# Editing a nanobody against an Acinetobacter signal peptide-containing protein

The target was a signal peptide-containing protein from Acinetobacter, or possibly one domain of it.

Target sequence: MKSFLISGAFALSLFSTLANAEYYKVYIKRDDSNIYMDTQAKLIIKTKYCYEYIYGEEAILIYDKYSYSNQLIFKNGEKCDVDWIAVIQ

Starting nanobody, numbered sequentially along the chain: QLQLVESGGGLVQAGGSLRLSCTASGSTSVMGWFRQGPGKEREFVAVIDLGDGSTYYVDSVKGRFTISRDNAKNTLYLQMNSLKSEDTAVYYCAAKRAGSPDPNLYWGKGTRVTVSS

Modelled complex:
């Protein structure tokens, strides 16, 4: 399955595939325990109990602002639940 | 609507300290500090998750800056120690409103910090 994704997240583009989830390609680094930040510092992703290391690589954010099951998916197939995100303008 | 009002900015010599404050008009779930230096884009400084108390800092301020919150006063603080000239910026308070799924931040108008040599 393929979704349209925006890297570097000046804005989140919406391409609905099923249900209400959208898939976003993000390029992120782990800044701290449960903190992932895009390489342009325009998006903060706070996860729950996530120990995956990443440094400037692609991941997939499954996000709908009304969902309780948002996820960050890494290239190795590991998934972390998303607590919240913040878009920096 | 959430209103954020910063205070505590000023002129300080390098190596000195300053404490910034930000008072929110309503309940917040996440609060943070950002800054914009002369001719630069706004950058992340620090954030605190008010639900679990976790804090996060940009590498350039780790060990020098401390973010904290007084829940009773609905006030966010940034304690800035060992200040450097590169810390000169307008500092902005930002927050997520409690109970809102909106990923966009509310912003204060900023408070100016100037670090002189």
């Amino acid at each position: 399955m393929k979704s349209f994704l925006i890297s570097g997240a000046f804005a989140l583009s919406l391409f609905s595939t099923l249900a209400n989830a959208e898939y976003y390609k993000v390029y992120i680094k782990r800044d701290d325990s449960n903190i992932y930040m895009d390489t342009q510092a325009k998006l903060i992703i706070k996860t729950k109990y996530c120990y995956e290391y990443i440094y400037g690589e692609e991941a997939i954010l499954i996000y709908d602002k009304y969902s309780y099951s948002n996820q960050l998916i890494f290239k190795n197939g590991e998934k972390c639940d998303v607590d919240w995100i913040a878009v920096i303008q | 609507q959430l209103q954020l009002v910063e205070s505590g900015g000023g002129l300080v010599q390098a190596g000195g300290s300053l404490r910034l404050s930000c008072t929110a008009s309503g309940s917040t779930s996440v609060m943070g500090w950002f800054r914009q230096g002369p001719g630069k884009e706004r950058e992340f400084v620090a954030v605190i998750d008010l639900g679990d108390g976790s804090t996060y800092y940009v590498d350039s301020v780790k060990g020098r800056f401390t973010i904290s919150r007084d829940n009773a006063k609905n006030t966010l603080y940034l304690q800035m120690n060992s200040l450097k000239s590169e810390d000169t910026a307008v500092y902005y308070c930002a927050a997520k409103r409690a109970g809102s799924p909106d990923p966009n931040l509310y912003w204060g108008k900023g408070t100016r910090v100037t670090v002189s040599s």

All structures and binding effects described here were predicted by computation, and none was measured.

## Around the target's Lys46 and Trp84

Under D49S+D52R, the binder's predicted affinity fell steeply. Its Asp49 and Asp52 had formed salt bridges with target Lys46, and Asp49 had hydrogen-bonded to target Trp84. The variant could not be placed reliably, plausibly because the edits removed the acids and brought a positive charge toward the lysine.

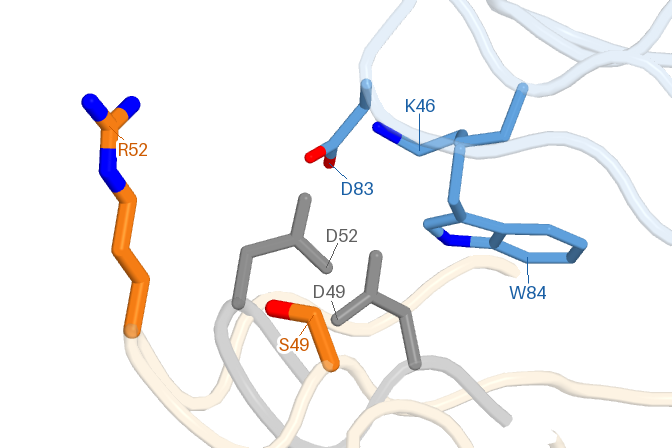
D49S+D52R near target Lys46, Asp83 and Trp84, with old side chains gray, new ones orange and target residues blue. In every panel, a dashed line is a polar contact in that particular model; the text follows the consensus of the predictions, so the two can differ.

D49E+N104R, placed in the starting baseline, left predicted binding about where it was and was not kept. Binder Glu49 preserved the bonds to target Lys46 and Trp84, although binder Asp52 lost its salt bridge. Binder Arg104 gave up a hydrogen bond to target Gln89 and only grazed Val87. A longer acid at 49 appeared tolerable here.

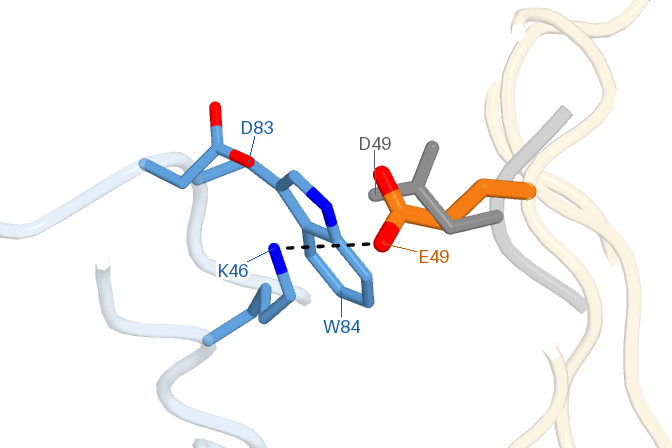
D49E beside target Lys46, Asp83 and Trp84.

The K96L+R97L variant's engagement with the target intensified in the model, making it the new baseline. Binder Lys96 had rested on target Trp84 and hydrogen-bonded to the Ile85 backbone, whereas Leu96 lay against target Ala86. A nonpolar side chain may suit this nonpolar stretch of strand. Binder position 97 had no lasting contact before or after, though an indirect contribution remained possible.

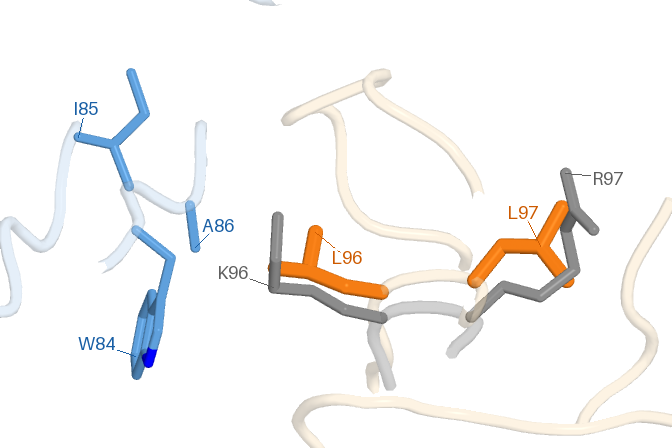
K96L+R97L with target Trp84, Ile85 and Ala86.

## The strand edge at Val87 and the surrounding loops

V47F+P103Y was predicted to come out far behind the baseline. Binder Pro103 had nestled against target Ile85 and Val87, with a main-chain hydrogen bond to the latter, while binder Val47 had brushed target Trp84. No dependable complex emerged, and either new aromatic ring might have been too bulky.

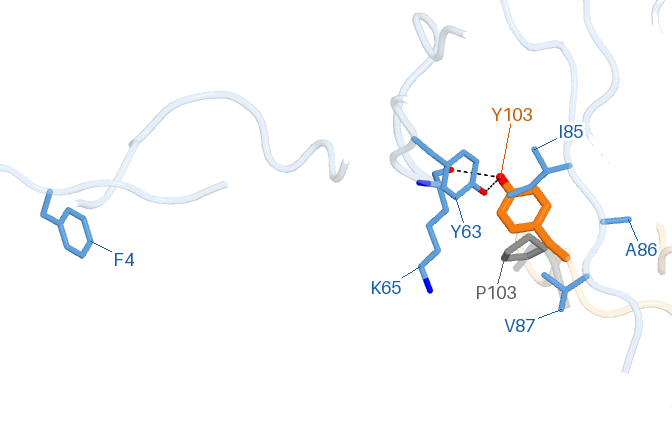
P103Y among target Tyr63, Ile85, Ala86 and Val87.

Under D49N+P101T, computed affinity dropped sharply, and the binding mode became uncertain. Asparagine kept the size of binder Asp49 but lacked the charge that had paired with target Lys46. Binder Pro101, which had leaned on target Lys65 and Tyr66, was replaced too, so the lost charge was only one possible cause.

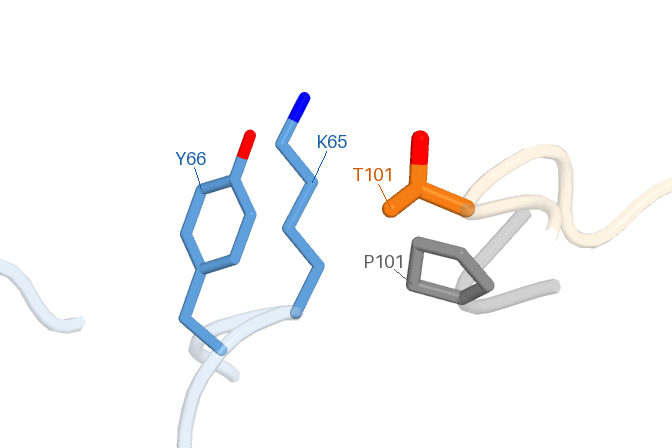
P101T next to target Lys65 and Tyr66.

Introducing Y56N+P101W shifted modelled binding very unfavorably. Binder Asn56 still met target Asp32 and Ile35 and added hydrogen bonds to Asp32 and the Ser33 backbone, while binder Trp101 stayed on target Lys65 and Tyr66. Elsewhere, however, binder Asp49 and Asp52 parted from target Lys46, and binder Phe44 left target Ile44. Those losses may have outweighed the new contacts.

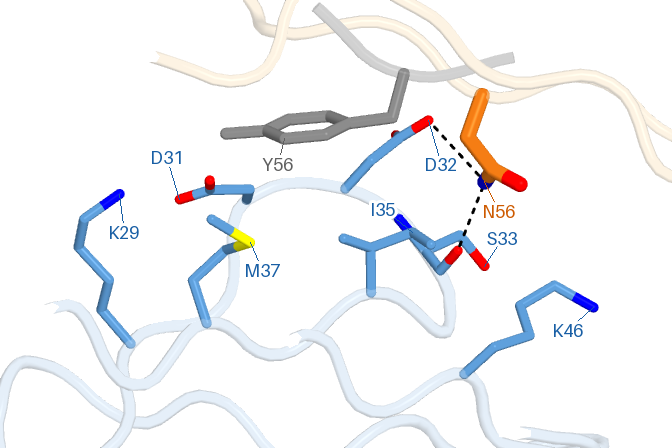
Y56N near target Asp32, Ser33 and Ile35.

The V30L+P103L variant's predicted engagement faded severely, leaving no trustworthy placement. Binder Val30 had touched target Trp84, and binder Pro103 had fitted against target Ile85 and Val87. Proline restricts the backbone and may have held its loop ready to pair with the strand, although the edit at 30 could also have mattered.

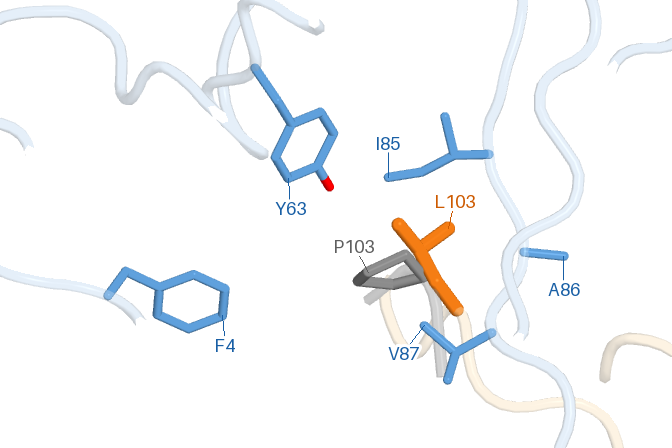
P103L alongside target Tyr63, Ile85 and Val87.

T55S+Y56L was expected to come out roughly level with the baseline and was not carried forward. Binder Leu56 kept the tyrosine's contact with target Ile35 and exchanged Asp32 for Met37, while binder Ser55 stayed peripheral. Binder Val47 and Ser54 also closed onto target Ile35, so the rearranged packing may have made up for the missing ring.

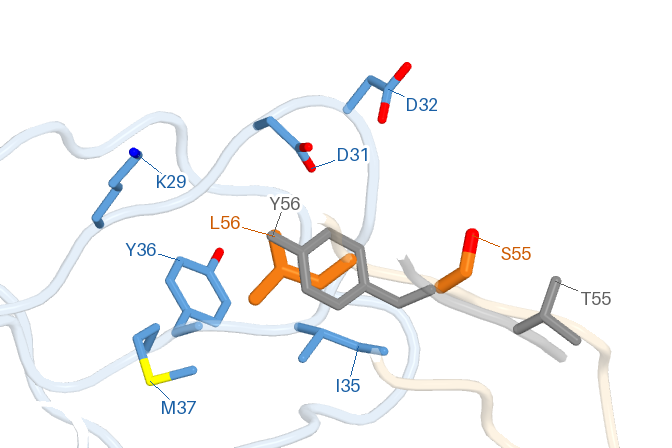
T55S+Y56L with target Asp32, Ile35 and Met37.

Under L50V+N104G, predicted affinity moved downward. Little changed locally: binder position 50 had no stable partner, and Gly104, like the asparagine before it, only skimmed target Val87. Yet the salt bridges to target Lys46 disappeared, as did the contact between binder Phe44 and target Ile44, suggesting an indirect disturbance of the fit.

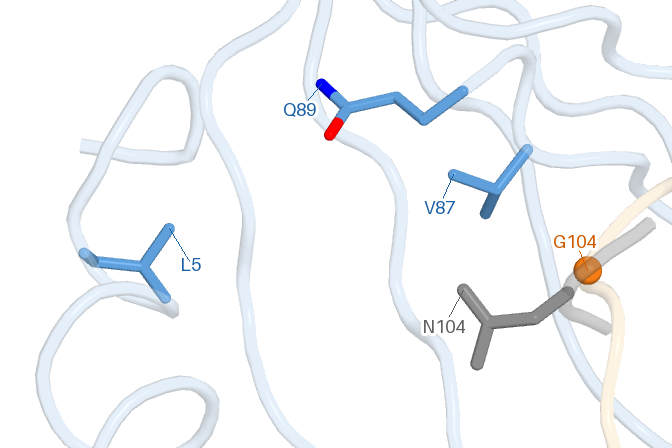
N104G near target Leu5, Val87 and Gln89.

V30M+P101L, placed in the baseline, shifted computed binding favorably, and both edits were kept. Binder Met30 remained on target Trp84. Binder Leu101 retained target Lys65, traded Tyr66 for Tyr68 and gained a backbone hydrogen bond to Tyr63, perhaps because leucine has the amide hydrogen that proline lacks. The whole binder also moved, bringing its Val47 onto target Ile35 and its Asp49 snugly against target Lys46. Neither edit could be credited alone.

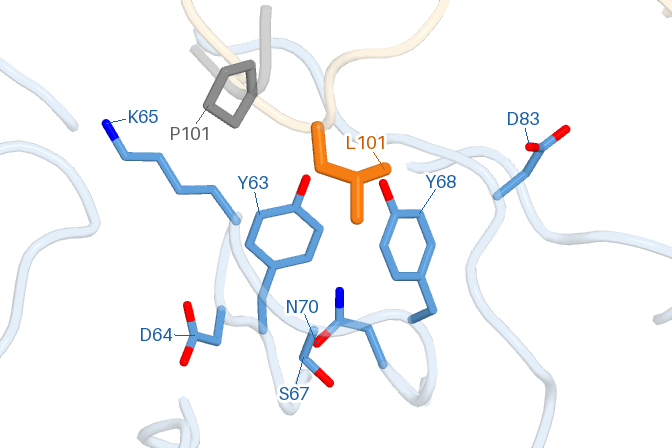
P101L among target Tyr63, Lys65 and Tyr68.

## The target's Ile35 patch and Lys65 loop

The L50V+S54A variant's modelled engagement strengthened, and it became the baseline. Binder Ala54 stayed against target Ile35 but lost the serine's hydrogen bond to target Asn34, and binder Val50 made no persistent contact. A methyl group may suit the neighboring isoleucine, but the contacts did not clearly explain the gain.

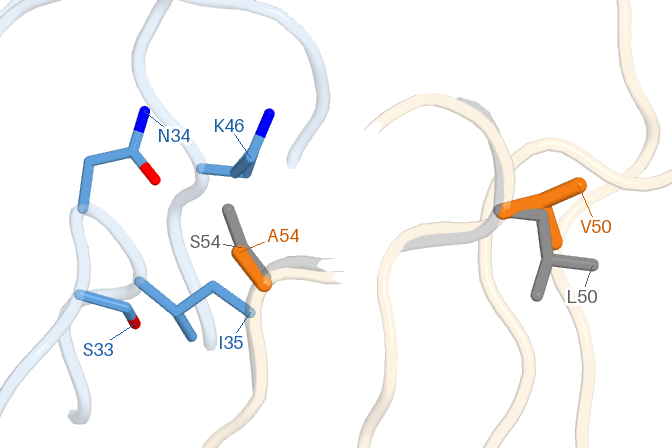
L50V+S54A with target Ser33, Asn34, Ile35 and Lys46.

Y56A+L101Y was predicted to finish far behind this baseline. Binder Tyr56 had covered target Arg30, Ile35 and Met37, of which alanine reached only Ile35. Binder Tyr101 hydrogen-bonded to target Tyr68 but let go of Tyr63 and Lys65, and the salt bridge from binder Asp102 to target Lys65 broke. Losses at either site could have been responsible.

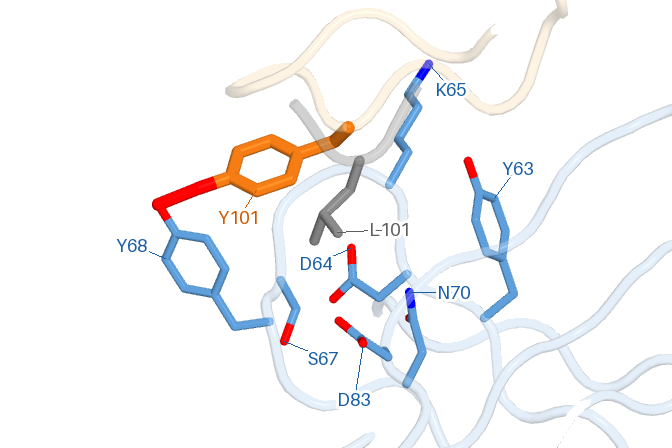
L101Y beside target Tyr63, Lys65 and Tyr68.

Under D102K+P103A, expected affinity declined. Reversing the charge at binder position 102 removed the salt bridge to target Lys65, and the new lysine lay along target Tyr63, Ile85 and Val87. Binder Ala103 paired with the backbone of that strand but lost the proline's packing, while binder Leu101 left target Tyr63 and Lys65. Added main-chain hydrogen bonds apparently did not compensate.

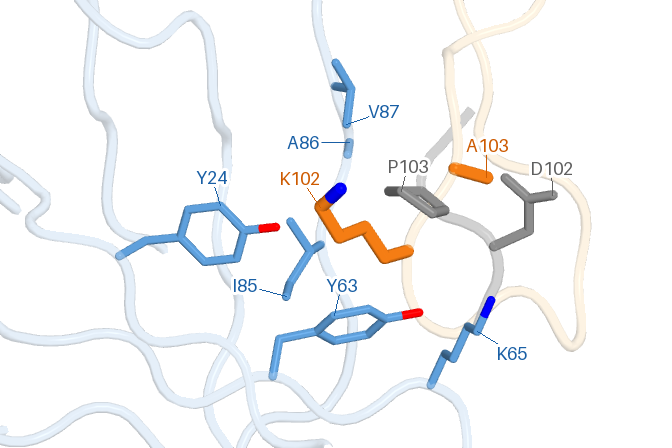
D102K+P103A near target Tyr63, Lys65, Ile85 and Val87.

## Across the sheet from Ala86 to Ile35

Placing D52S+L96I in the baseline made predicted binding much less favorable. Binder Ser52 could not replace the salt bridge to target Lys46. Binder Leu96 had by now spanned target Trp84 and Ala86, whereas isoleucine met only Trp84. Binder Asp102 also separated from target Lys65, so both charge pairing and side-chain shape may have contributed.

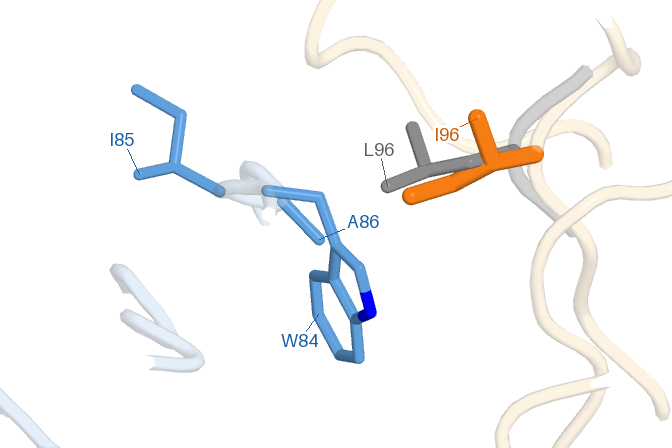
L96I against target Trp84, Ile85 and Ala86.

The S29G+L96V variant's computed engagement weakened greatly. Binder Gly29 lost a marginal contact with target Trp84, and binder Val96 left that tryptophan and scarcely reached target Ala86. The bridge from binder Asp102 to target Lys65 vanished again. Valine and isoleucine both branch next to the backbone, which suggested that position 96 needed leucine's shape as well as its nonpolar character.

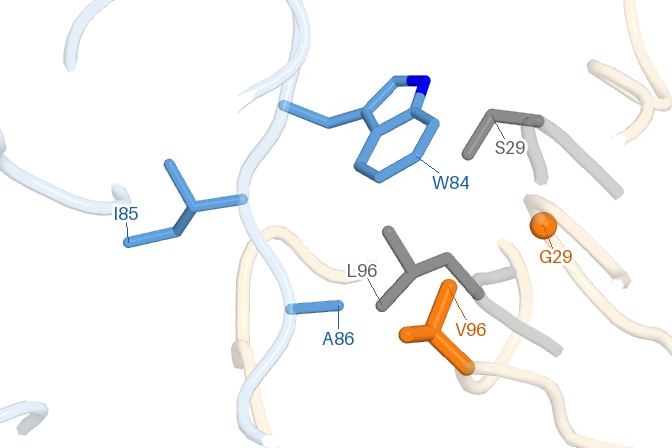
S29G+L96V with target Trp84, Ile85 and Ala86.

D49W+T55W was expected to trail the baseline by a wide margin, and it gave no credible bound arrangement. A large neutral ring at binder position 49 could not reproduce the salt bridge to target Lys46 and may have crowded target Trp84. Binder Thr55 had made a backbone hydrogen bond to target Ser33, and the effect of replacing it could not be separated.

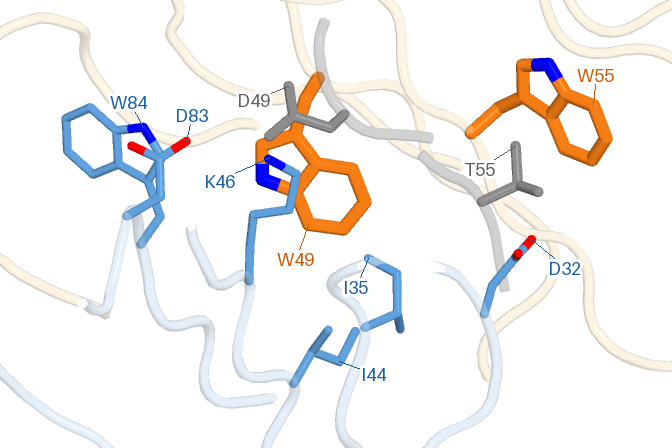
D49W+T55W near target Asp32, Ile35, Lys46 and Trp84.

Under D49E+L96H, modelled affinity moved far downward, with no well-defined complex. Binder Glu49 had earlier maintained the bonds to target Lys46 and Trp84, so suspicion fell on the more polar histidine, which replaced the leucine lying across target Trp84 and Ala86. The binder had since shifted, however, and glutamate might no longer have fitted.

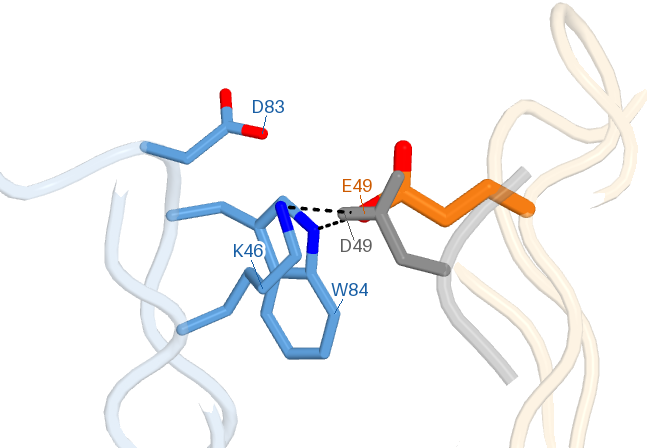
D49E with target Lys46, Asp83 and Trp84.

A54R+T55Y, added to the baseline, shifted predicted binding strongly for the worse. Binder Arg54 lay against target Ser33 and Asn34 instead of Ile35, while binder Tyr55 preserved the backbone hydrogen bond to target Ser33. Losing the small nonpolar contact may have hurt, but these modest changes did not fully account for so large a drop.

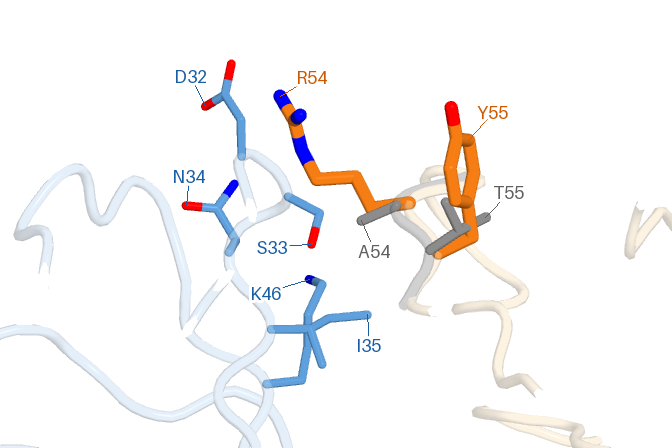
A54R+T55Y beside target Ser33, Asn34 and Ile35.

The V47M+D52Q variant's engagement faded drastically in the prediction, and its position on the target was unresolved. Binder Val47 had rested on target Ile35, where methionine might have been too long. Glutamine also removed the charge with which binder Asp52 had held target Lys46.

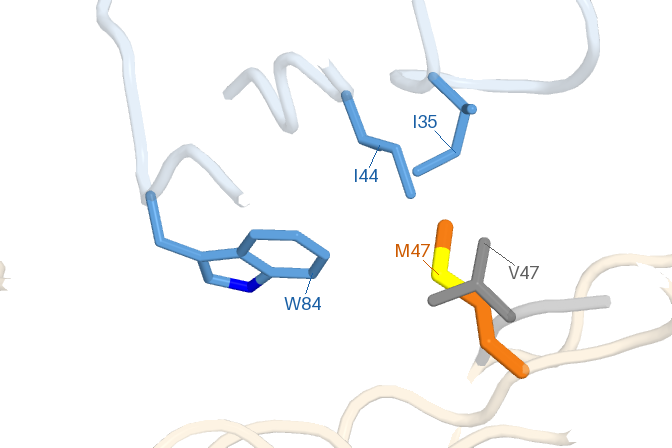
V47M among target Ile35, Ile44 and Trp84.

## The interface as a whole

The best design carried V30M+L50V+S54A+K96L+R97L+P101L. It was predicted to bind far better than the starting nanobody, and its interface was modelled with confidence.

Final sequence: QLQLVESGGGLVQAGGSLRLSCTASGSTSMMGWFRQGPGKEREFVAVIDVGDGATYYVDSVKGRFTISRDNAKNTLYLQMNSLKSEDTAVYYCAALLAGSLDPNLYWGKGTRVTVSS

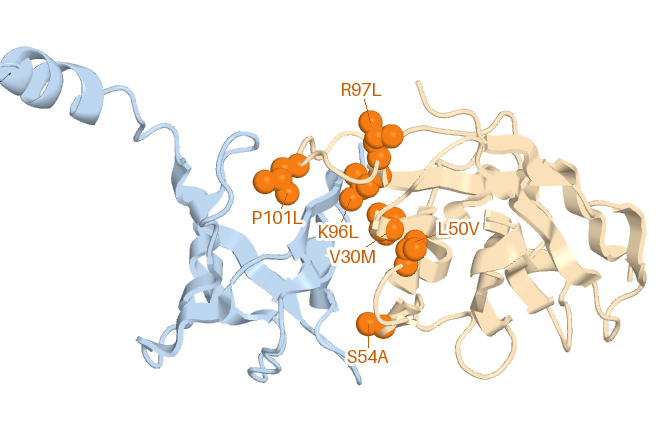
The final complex, with the target pale blue, the binder pale orange and side chains that differ from the start as orange spheres.

The predictions favored a binder that met the target's lysines with acids: Asp49 and Asp52 facing target Lys46, and Asp102 facing target Lys65. Along the strand from target Trp84 to Ile88, they favored nonpolar binder residues, namely Met30, Phe34, Leu96, Leu105 and Pro103, whose main chain also paired with target Val87. Binder Leu101 fitted the loop at target Lys65 and Tyr68. Around target Ile35, Met37 and Ile44, the favored binder combined compact Val47 and Ala54 with larger Phe44 and Tyr56, and leucine was tolerated at 56 in an earlier baseline.

The predictions disfavored variants that removed those acids, replaced Pro103, put isoleucine, valine or histidine at 96, cut Tyr56 to alanine or asparagine, or added bulk at 47, 54 and 55 or an aromatic ring at 101. Because edits always came in pairs, each preference for a single position remained an inference. Overall, the models favored preserving the charge pairs and close nonpolar packing over gaining new hydrogen bonds at their expense.